Side-chain changes in a minibinder against GTP pyrophosphokinase

The starting design was a 65-residue minibinder that laid its first two helices and the following loop against its target, GTP pyrophosphokinase. All structures and outcomes described here were computed, and none was confirmed by experiment.

Target sequence: MMIYTPITKLALNTAYKAHEGQLDRSGLPYIFHPYHVAEQMKDETTCAIALLHDVVEDTDMTLEELEKLFPPAVTEGVRLMTHDNSTDYFDYVRRIKGTVAEPVKRADIAHNSDLSRMDTVTEKDLLRIEKYKKALRILDGEE

Starting binder sequence: MSSERDLAEVFSIFFVAAAEEGKKSGLSEEEVARKIERWMAQEPSVKGGYKPILLAALKSVFRRR

Backbone model:
């Protein structure tokens, strides 16, 4: 069961509303992805970060709006998890290493790398898997 | 106690939303069930515990008179 506190309840409801109408790679409402990531977390703060980790990146909701609702440790984690396409992906991953967001990023990569969730696997999916393998090597200190 | 009930209510909402989106997209009840059950298999704390909630959600969205 996901860690369920007033803060993580608010994060779940916020993420559900923000992601409404979006689908994940398996064709389910997007909320199923951040819920899965959150279920892997072992404390309240990382659980809330996991629930919210794509909200700024993939929705109209802003980091400033989250800062009105959540403690700084949560919003800093969401900031770290948010990838701007103008930034090299591996530099973005290096910035996460050693932070509160690292366990969230590891679980995020693991879920996105799970090809059993897909009905079909494309060449684009395979290229993404190679990117994720390198990202894990960076987090492991192997690059 | 209240957190377990709250999560059950949250999953009722999630499963209804998934069923509604699937129906709108032309998926059958069986296809939506398969997708959600695949997700539940990956979520140890959800697996088996929320199957009745899933069945109720599918019935409410796909049932015809």
């Amino acid at each position: 069961m996901m860690i369920y506190t007033p803060i993580t309840k608010l994060a779940l409801n916020t993420a559900y509303k923000a992601h409404e109408g979006q689908l994940d790679r398996s064709g389910l409402p997007y909320i199923f992805h951040p819920y899965h990531v959150a279920e892997q977390m072992k404390d309240e703060t990382t659980c809330a970060i996991a629930l919210l980790h794509d909200v700024v990146e993939d929705t109209d909701m802003t980091l400033e709006e989250l800062e009105k609702l959540f403690p700084p440790a949560v919003t800093e984690g969401v900031r770290l998890m948010t990838h701007d396409n103008s930034t090299d992906y591996f530099d973005y991953v290096r910035r996460i290493k050693g932070t509160v967001a690292e366990p969230v990023k590891r679980a995020d990569i693991a879920h996105n790398s799970d090809l059993s969730r897909m009905d079909t696997v494309t060449e684009k999916d395979l290229l993404r898997i190679e990117k994720y393998k390198k990202a894990l090597r960076i987090l492991d200190g192997e690059e | 106690m209240s957190s377990e009930r709250d999560l059950a209510e949250v999953f009722s909402i999630f499963f209804v939303a998934a069923a509604e989106e699937g129906k709108k997209s032309g998926l059958s009840e069986e296809e939506v069930a398969r997708k959600i059950e695949r997700w539940m298999a990956q979520e140890p704390s959800v697996k088996g515990g929320y199957k009745p909630i899933l069945l109720a959600a599918l019935k409410s969205v796909f049932r015809r008179r």

The binder's first helix followed a largely hydrophobic stretch of the target. Near its beginning, S3, E4 and L7 gathered around target M1 and Y4, while D6 paired with target K9. Further along, V10, F11, I13, F14, F15 and A18 covered a surface formed by target L12, Y16, P29, I31, F32 and Y35, and E21 reached target L23.

From the second helix, W39 rested against target L28, F32 and Y35, while K35 and R38 formed salt bridges with target D119. In the loop, E43 and S45 made hydrogen bonds to target H36 and E39, respectively. Each trial made one change to the incumbent, the best design up to that point, and was judged against it.

Trial 1. A18V enlarged a first-helix alanine that sat against target P29 and F32. The change was strongly disfavored by the calculation, and the starting design remained the incumbent. The variant could not be placed reliably on the target. The likely reason was crowding, since a space that suits a methyl group may not admit a branched side chain.

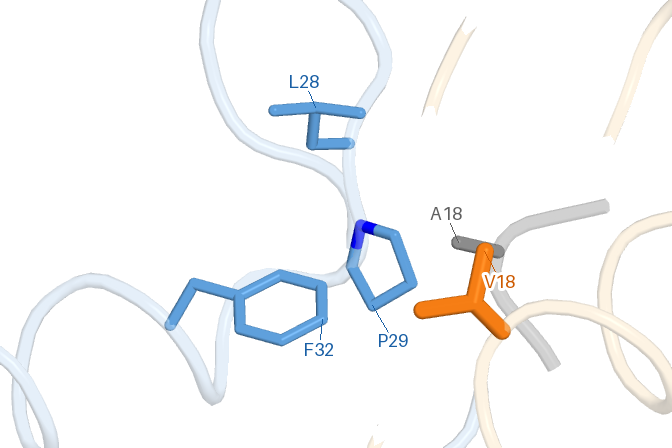
A18V is shown with target L28, P29 and F32, with the old side chain in gray, the new one in orange and target residues in blue. Only one of the repeated predictions is pictured each time, with dashes for its possible hydrogen bonds; the text goes by what most predictions agree on, which may be fewer bonds.

Trial 2. L7K put a lysine in place of a first-helix leucine that touched target M1 and Y4. It came out far ahead in the prediction and became the incumbent. K7 still lay against M1 and now formed a salt bridge with target E39. Elsewhere, binder V10 reached target Y35, A17 reached target Y16, and S3 shifted from target Y4 to M1. Binder K35 lost its salt bridge, and W39 its hydrogen bond to the target backbone. Lysine probably suited the site because its hydrocarbon stem preserved some packing while its charged tip met an acid.

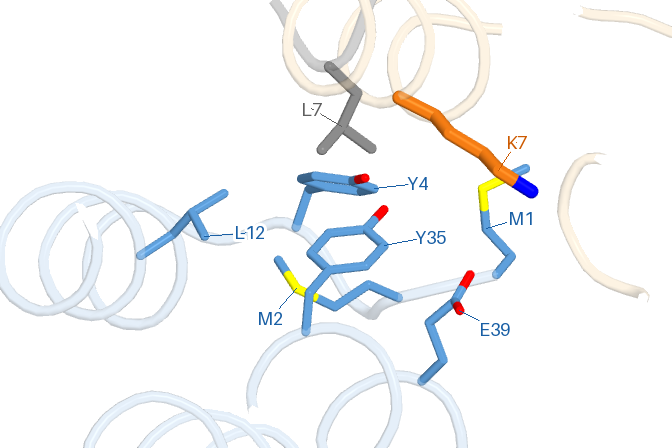
L7K is shown among target M1, M2, Y4, L12, Y35 and E39.

Trial 3. D6E lengthened an acidic first-helix residue that leaned on target Y4 and formed a salt bridge with target K9. The variant outperformed the incumbent in silico and was carried forward. E6 kept the same partners, while binder F14 lost touch with target L12. The extra methylene may have eased the geometry of the salt bridge, though the contacts alone did not explain the gain.

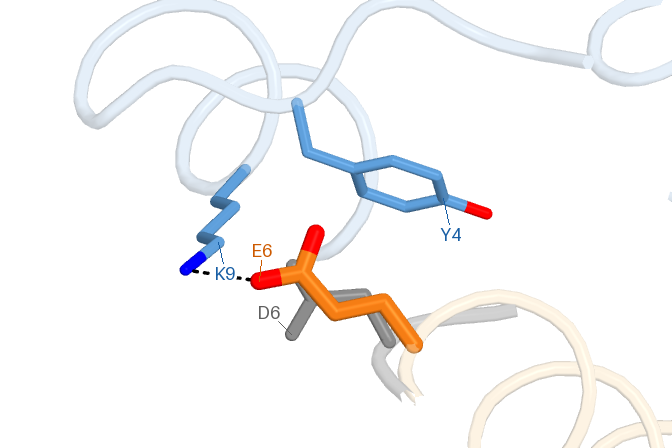
D6E appears beside target Y4 and K9.

Trial 4. S2F placed an aromatic ring near the binder's amino terminus, where serine had no lasting contact with the target. The prediction put it far behind, so serine stayed. F2 settled against target M2, Y4 and Y35, but binder E4 left target M1, and the bridge from K7 to target E39 disappeared. The new packing apparently came at the expense of more valuable interactions.

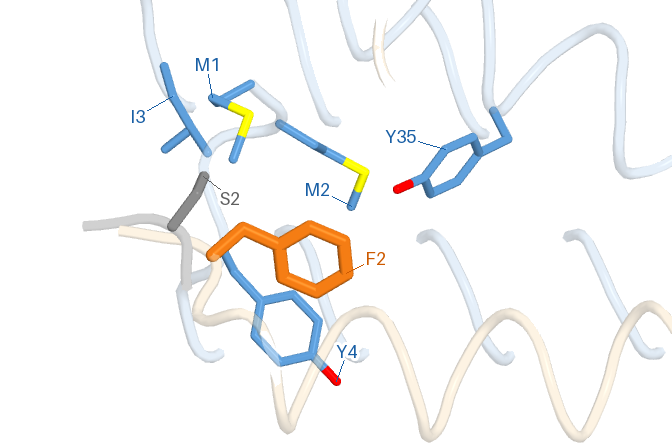
S2F is drawn with target M1, M2, I3, Y4 and Y35.

Trial 5. W39D exchanged the second-helix tryptophan, which lay against target L28 and F32, for a short acid. This variant underperformed badly in silico and was dropped. No dependable arrangement of the complex emerged. Removing the broad indole ring probably left a hydrophobic patch uncovered and put a charge where it was poorly accommodated.

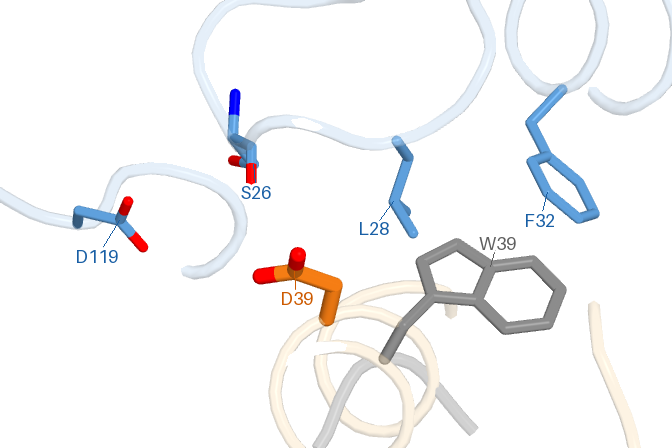
W39D is shown near target S26, L28, F32 and D119.

Trial 6. Q42K replaced a second-helix glutamine that, in the incumbent, made a hydrogen bond to the backbone of target S116. The two designs came out about level in the prediction, and glutamine was retained. K42 only grazed target S116 and R117, which suggested that the hydrogen bond had contributed little.

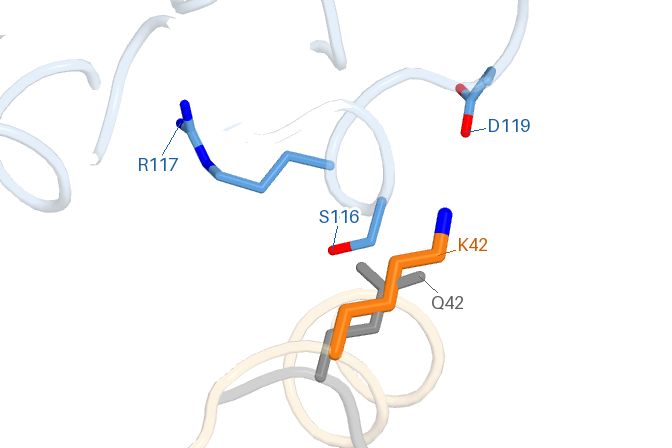
Q42K appears with target S116, R117 and D119.

Trial 7. E21D shortened a first-helix glutamate that rested on target L23, leaving its charge the same. The calculation disfavored it by a wide margin, and E21 stayed. D21 still touched L23, so the contacts offered no clear explanation. One possibility was that glutamate's longer stem covered the leucine while holding the charge farther from it.

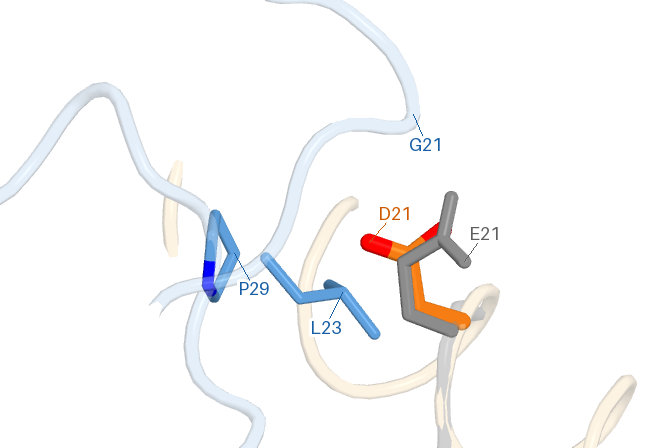
E21D is drawn beside target G21, L23 and P29.

Trial 8. S45Y substituted tyrosine for the loop serine that made a hydrogen bond to target E39. It came out far behind in the prediction and was set aside. The binder's position on the target became uncertain. Both side chains carry a hydroxyl, but tyrosine holds it at the end of a large ring, probably too far out to make the same bond without crowding.

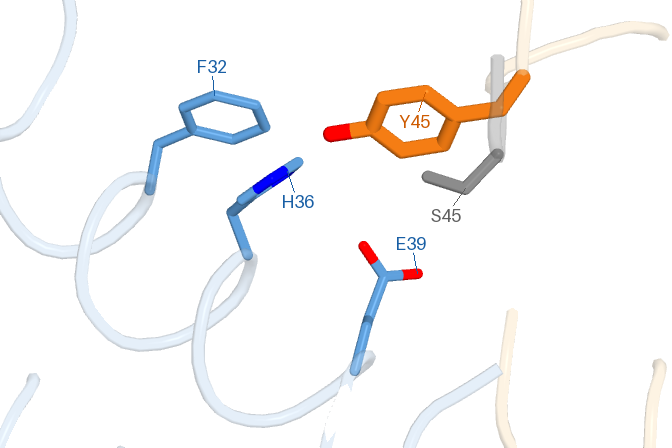
S45Y is shown with target F32, H36 and E39.

Trial 9. I13Y introduced a ring where a first-helix isoleucine lay against target Y16. In silico, the variant greatly underperformed the incumbent, which kept its isoleucine. Y13 made only glancing contact with Y16. Neighboring aromatic rings need a suitable angle and spacing to pack, and isoleucine's compact shape seemed the closer match here.

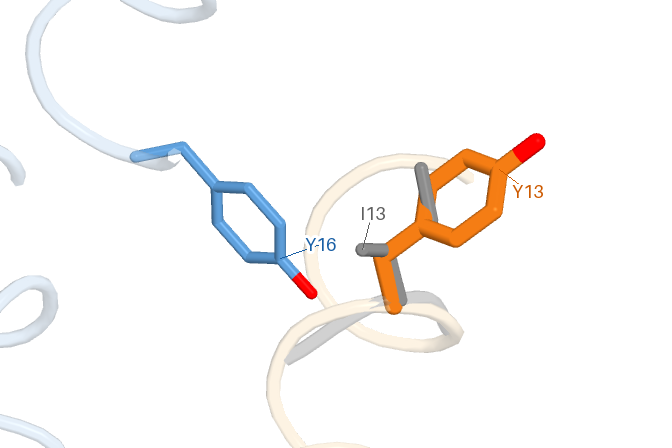
I13Y appears next to target Y16.

Trial 10. V10I added one carbon to a first-helix valine nestled against target L12 and Y35. The change was heavily disfavored by the calculation and was not kept. I10 retained those partners and also reached target Y4, but binder K7 parted from target M1, and binder K35 from target L28. The extra bulk may have nudged the binder out of its close fit.

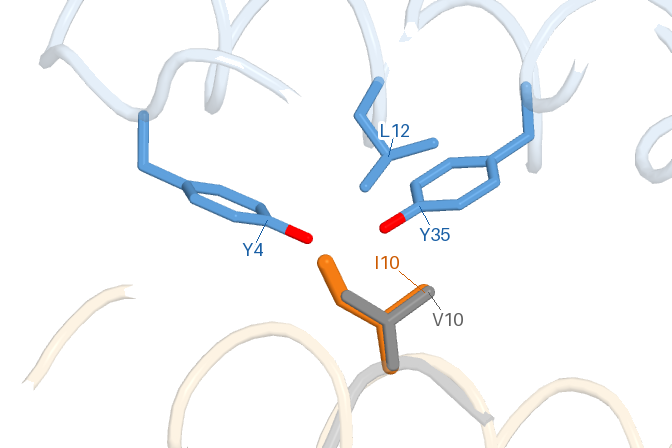
V10I is drawn among target Y4, L12 and Y35.

Trial 11. I13L swapped the isoleucine resting on target Y16 for its isomer, leucine. It came out behind in the prediction, leaving the incumbent in place. L13 scarcely met Y16, although binder F14 regained contact with target L12. Leucine cost less than tyrosine had, but both loosened the same contact, suggesting that shape mattered here as well as hydrophobicity.

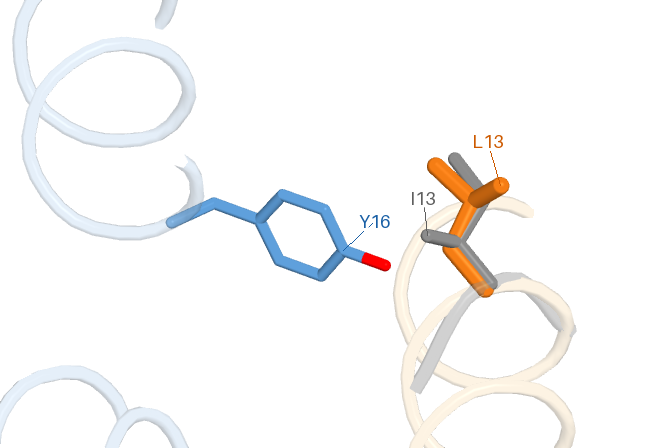
I13L is shown beside target Y16.

Trial 12. K7Y replaced the lysine that touched target M1 and paired with target E39. The calculation strongly disfavored the variant, and lysine remained. The modelled complex was too uncertain to read contacts from. Like the original leucine, tyrosine lacked a positive charge for E39, and its rigid ring may also have been hard to fit.

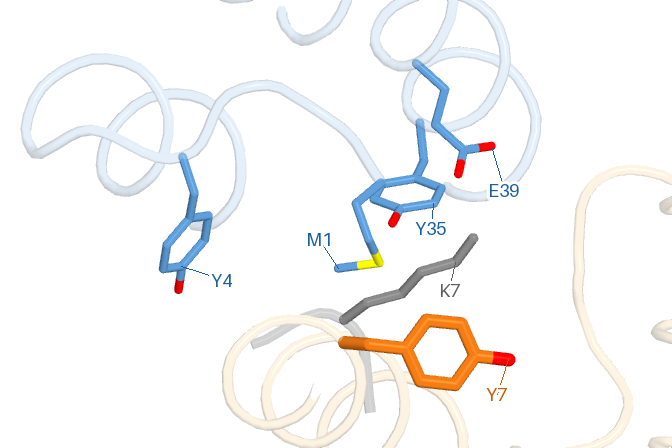
K7Y appears with target M1, Y4, Y35 and E39.

Trial 13. A17V enlarged a first-helix alanine in contact with target Y16. It underperformed by a large margin in silico and was discarded. V17 touched both Y16 and target P29, but binder F14 lost Y16, and binder K35 lost target L28. Valine plausibly acted as a wedge between the surfaces, and its weaker preference for helices may have added to the cost.

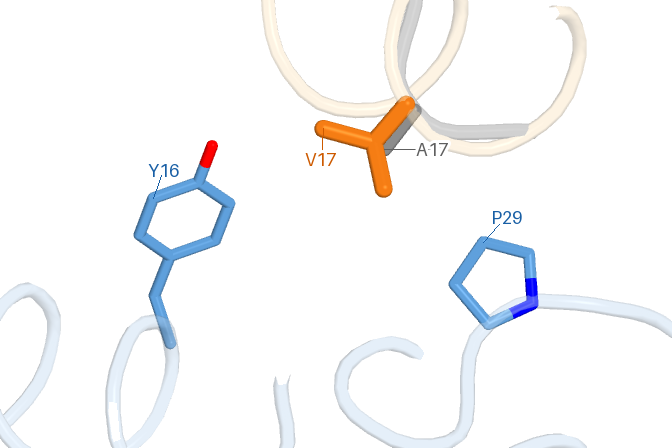
A17V is drawn with target Y16 and P29.

Trial 14. R5E reversed the charge of a residue early in the first helix that had no consistent partner on the target. The change was favored by the calculation and joined L7K and D6E in the incumbent. E5 had no consistent partner either, so direct contacts did not account for the result. An acid near the start of a helix generally suits the helix dipole, which may have steadied this segment.

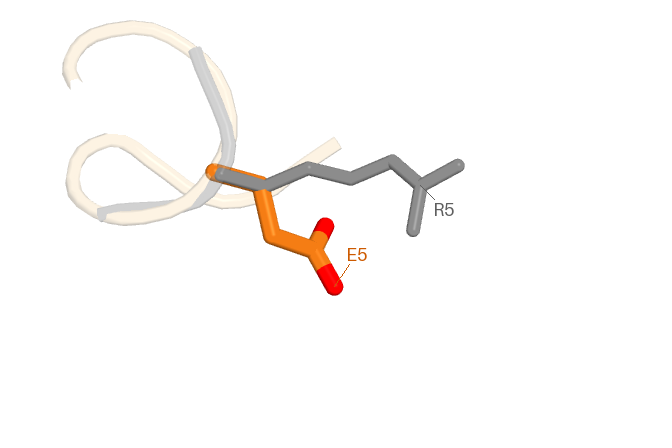
R5E is shown on the binder, with no target residue near enough to be drawn.

Trial 15. S25R put arginine late in the first helix, where serine had not regularly touched the target. The calculation neither favored nor disfavored it appreciably, and the incumbent stood. R25 reached target L23, and binder F11 picked up target F32. Any benefit may have been offset by the cost of restraining a long, flexible side chain.

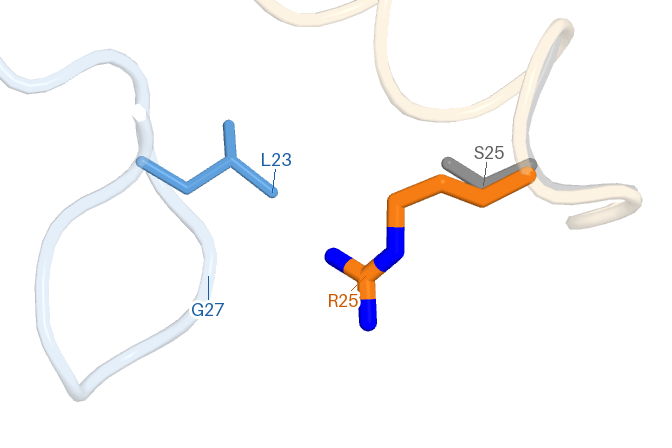
S25R appears near target L23 and G27.

Trial 16. W39K substituted lysine for the tryptophan covering target L28 and F32. The variant fell far behind in the prediction, so W39 was kept. As with aspartate, no trustworthy placement of the binder resulted. With charges of either sign faring poorly, the likeliest cause was the loss of tryptophan's broad nonpolar surface.

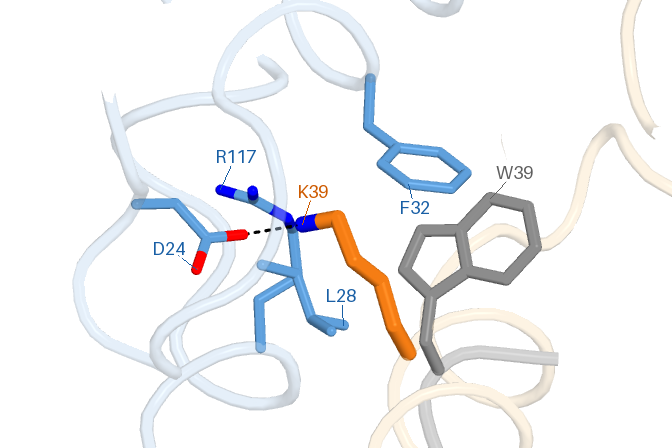
W39K is shown among target D24, L28, F32 and R117.

Trial 17. E4P placed proline near the start of the first helix, where glutamate lay against target M1. It was sharply disfavored by the calculation and went no further. P4 still touched M1, and binder V10 gained target Y4, so the contacts left the loss unexplained. Proline's constrained backbone or the removal of a negative charge may have unsettled this end of the helix.

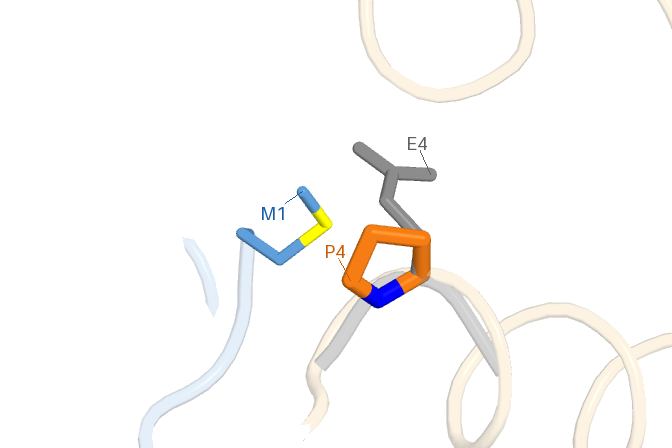
E4P is drawn beside target M1.

Trial 18. F11L exchanged a first-helix phenylalanine that rested on target Y35 for the smaller leucine. The variant outperformed the incumbent in silico and replaced it. L11 made no persistent contact with the target, so no new interaction at this position explained the gain. Leucine may have supported the helix better or left its neighbors more room to settle.

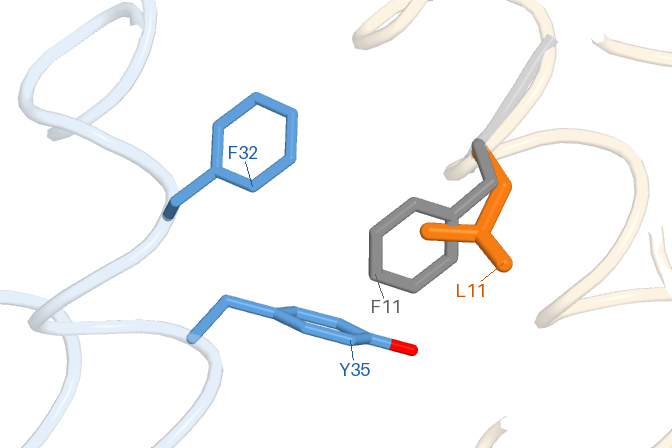
F11L appears with target F32 and Y35.

The best design overall combined R5E, D6E, L7K and F11L. It came out far ahead of the starting design in the prediction, and its interface was modelled with confidence.

Final binder sequence: MSSEEEKAEVLSIFFVAAAEEGKKSGLSEEEVARKIERWMAQEPSVKGGYKPILLAALKSVFRRR

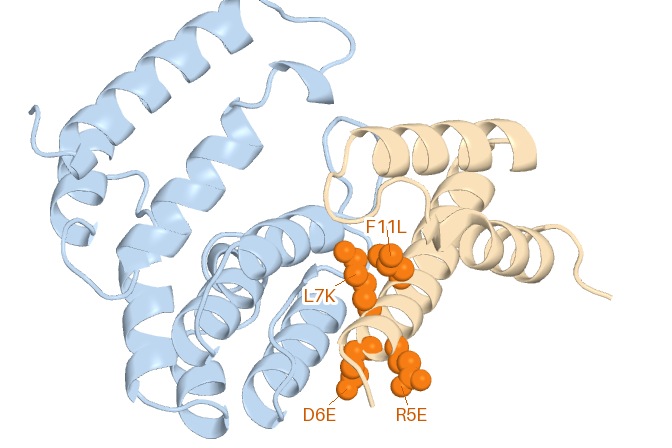
The whole final complex is shown with the target in pale blue, the binder in pale orange and the side chains that differ from the start as orange spheres.

Against this target, the predictions favored a closely fitted hydrophobic center. Binder F14 lay against target L12, Y16, I31, F32 and Y35, with binder F15 also on F32, although neither position was varied. Around them, the preferred side chains were a broad tryptophan at 39 for target L28 and F32, a compact valine at 10 for target L12 and Y35, and isoleucine at 13 for target Y16. Small alanines suited positions 17 and 18, where the helix passed close to target Y16 and P29.

Around that center, the predictions favored polar side chains of suitable charge and reach: lysine at 7 for target E39, glutamate at 6 for target K9, glutamate at 21 against target L23, and a small serine at 45 to hydrogen-bond with target E39. Binder K35, R38 and E43 supplied untested polar links to target S26, D119 and H36, respectively. Glutamate at 5 and leucine at 11 helped without lasting target contacts.

The changes to avoid, by these calculations, were added bulk at 2, 10, 17, 18 or 45, a charge in place of W39, tyrosine at 7, tyrosine or leucine at 13, a shorter acid at 21, and proline at 4. Larger side chains that gained hydrophobic packing while displacing existing contacts consistently came out behind.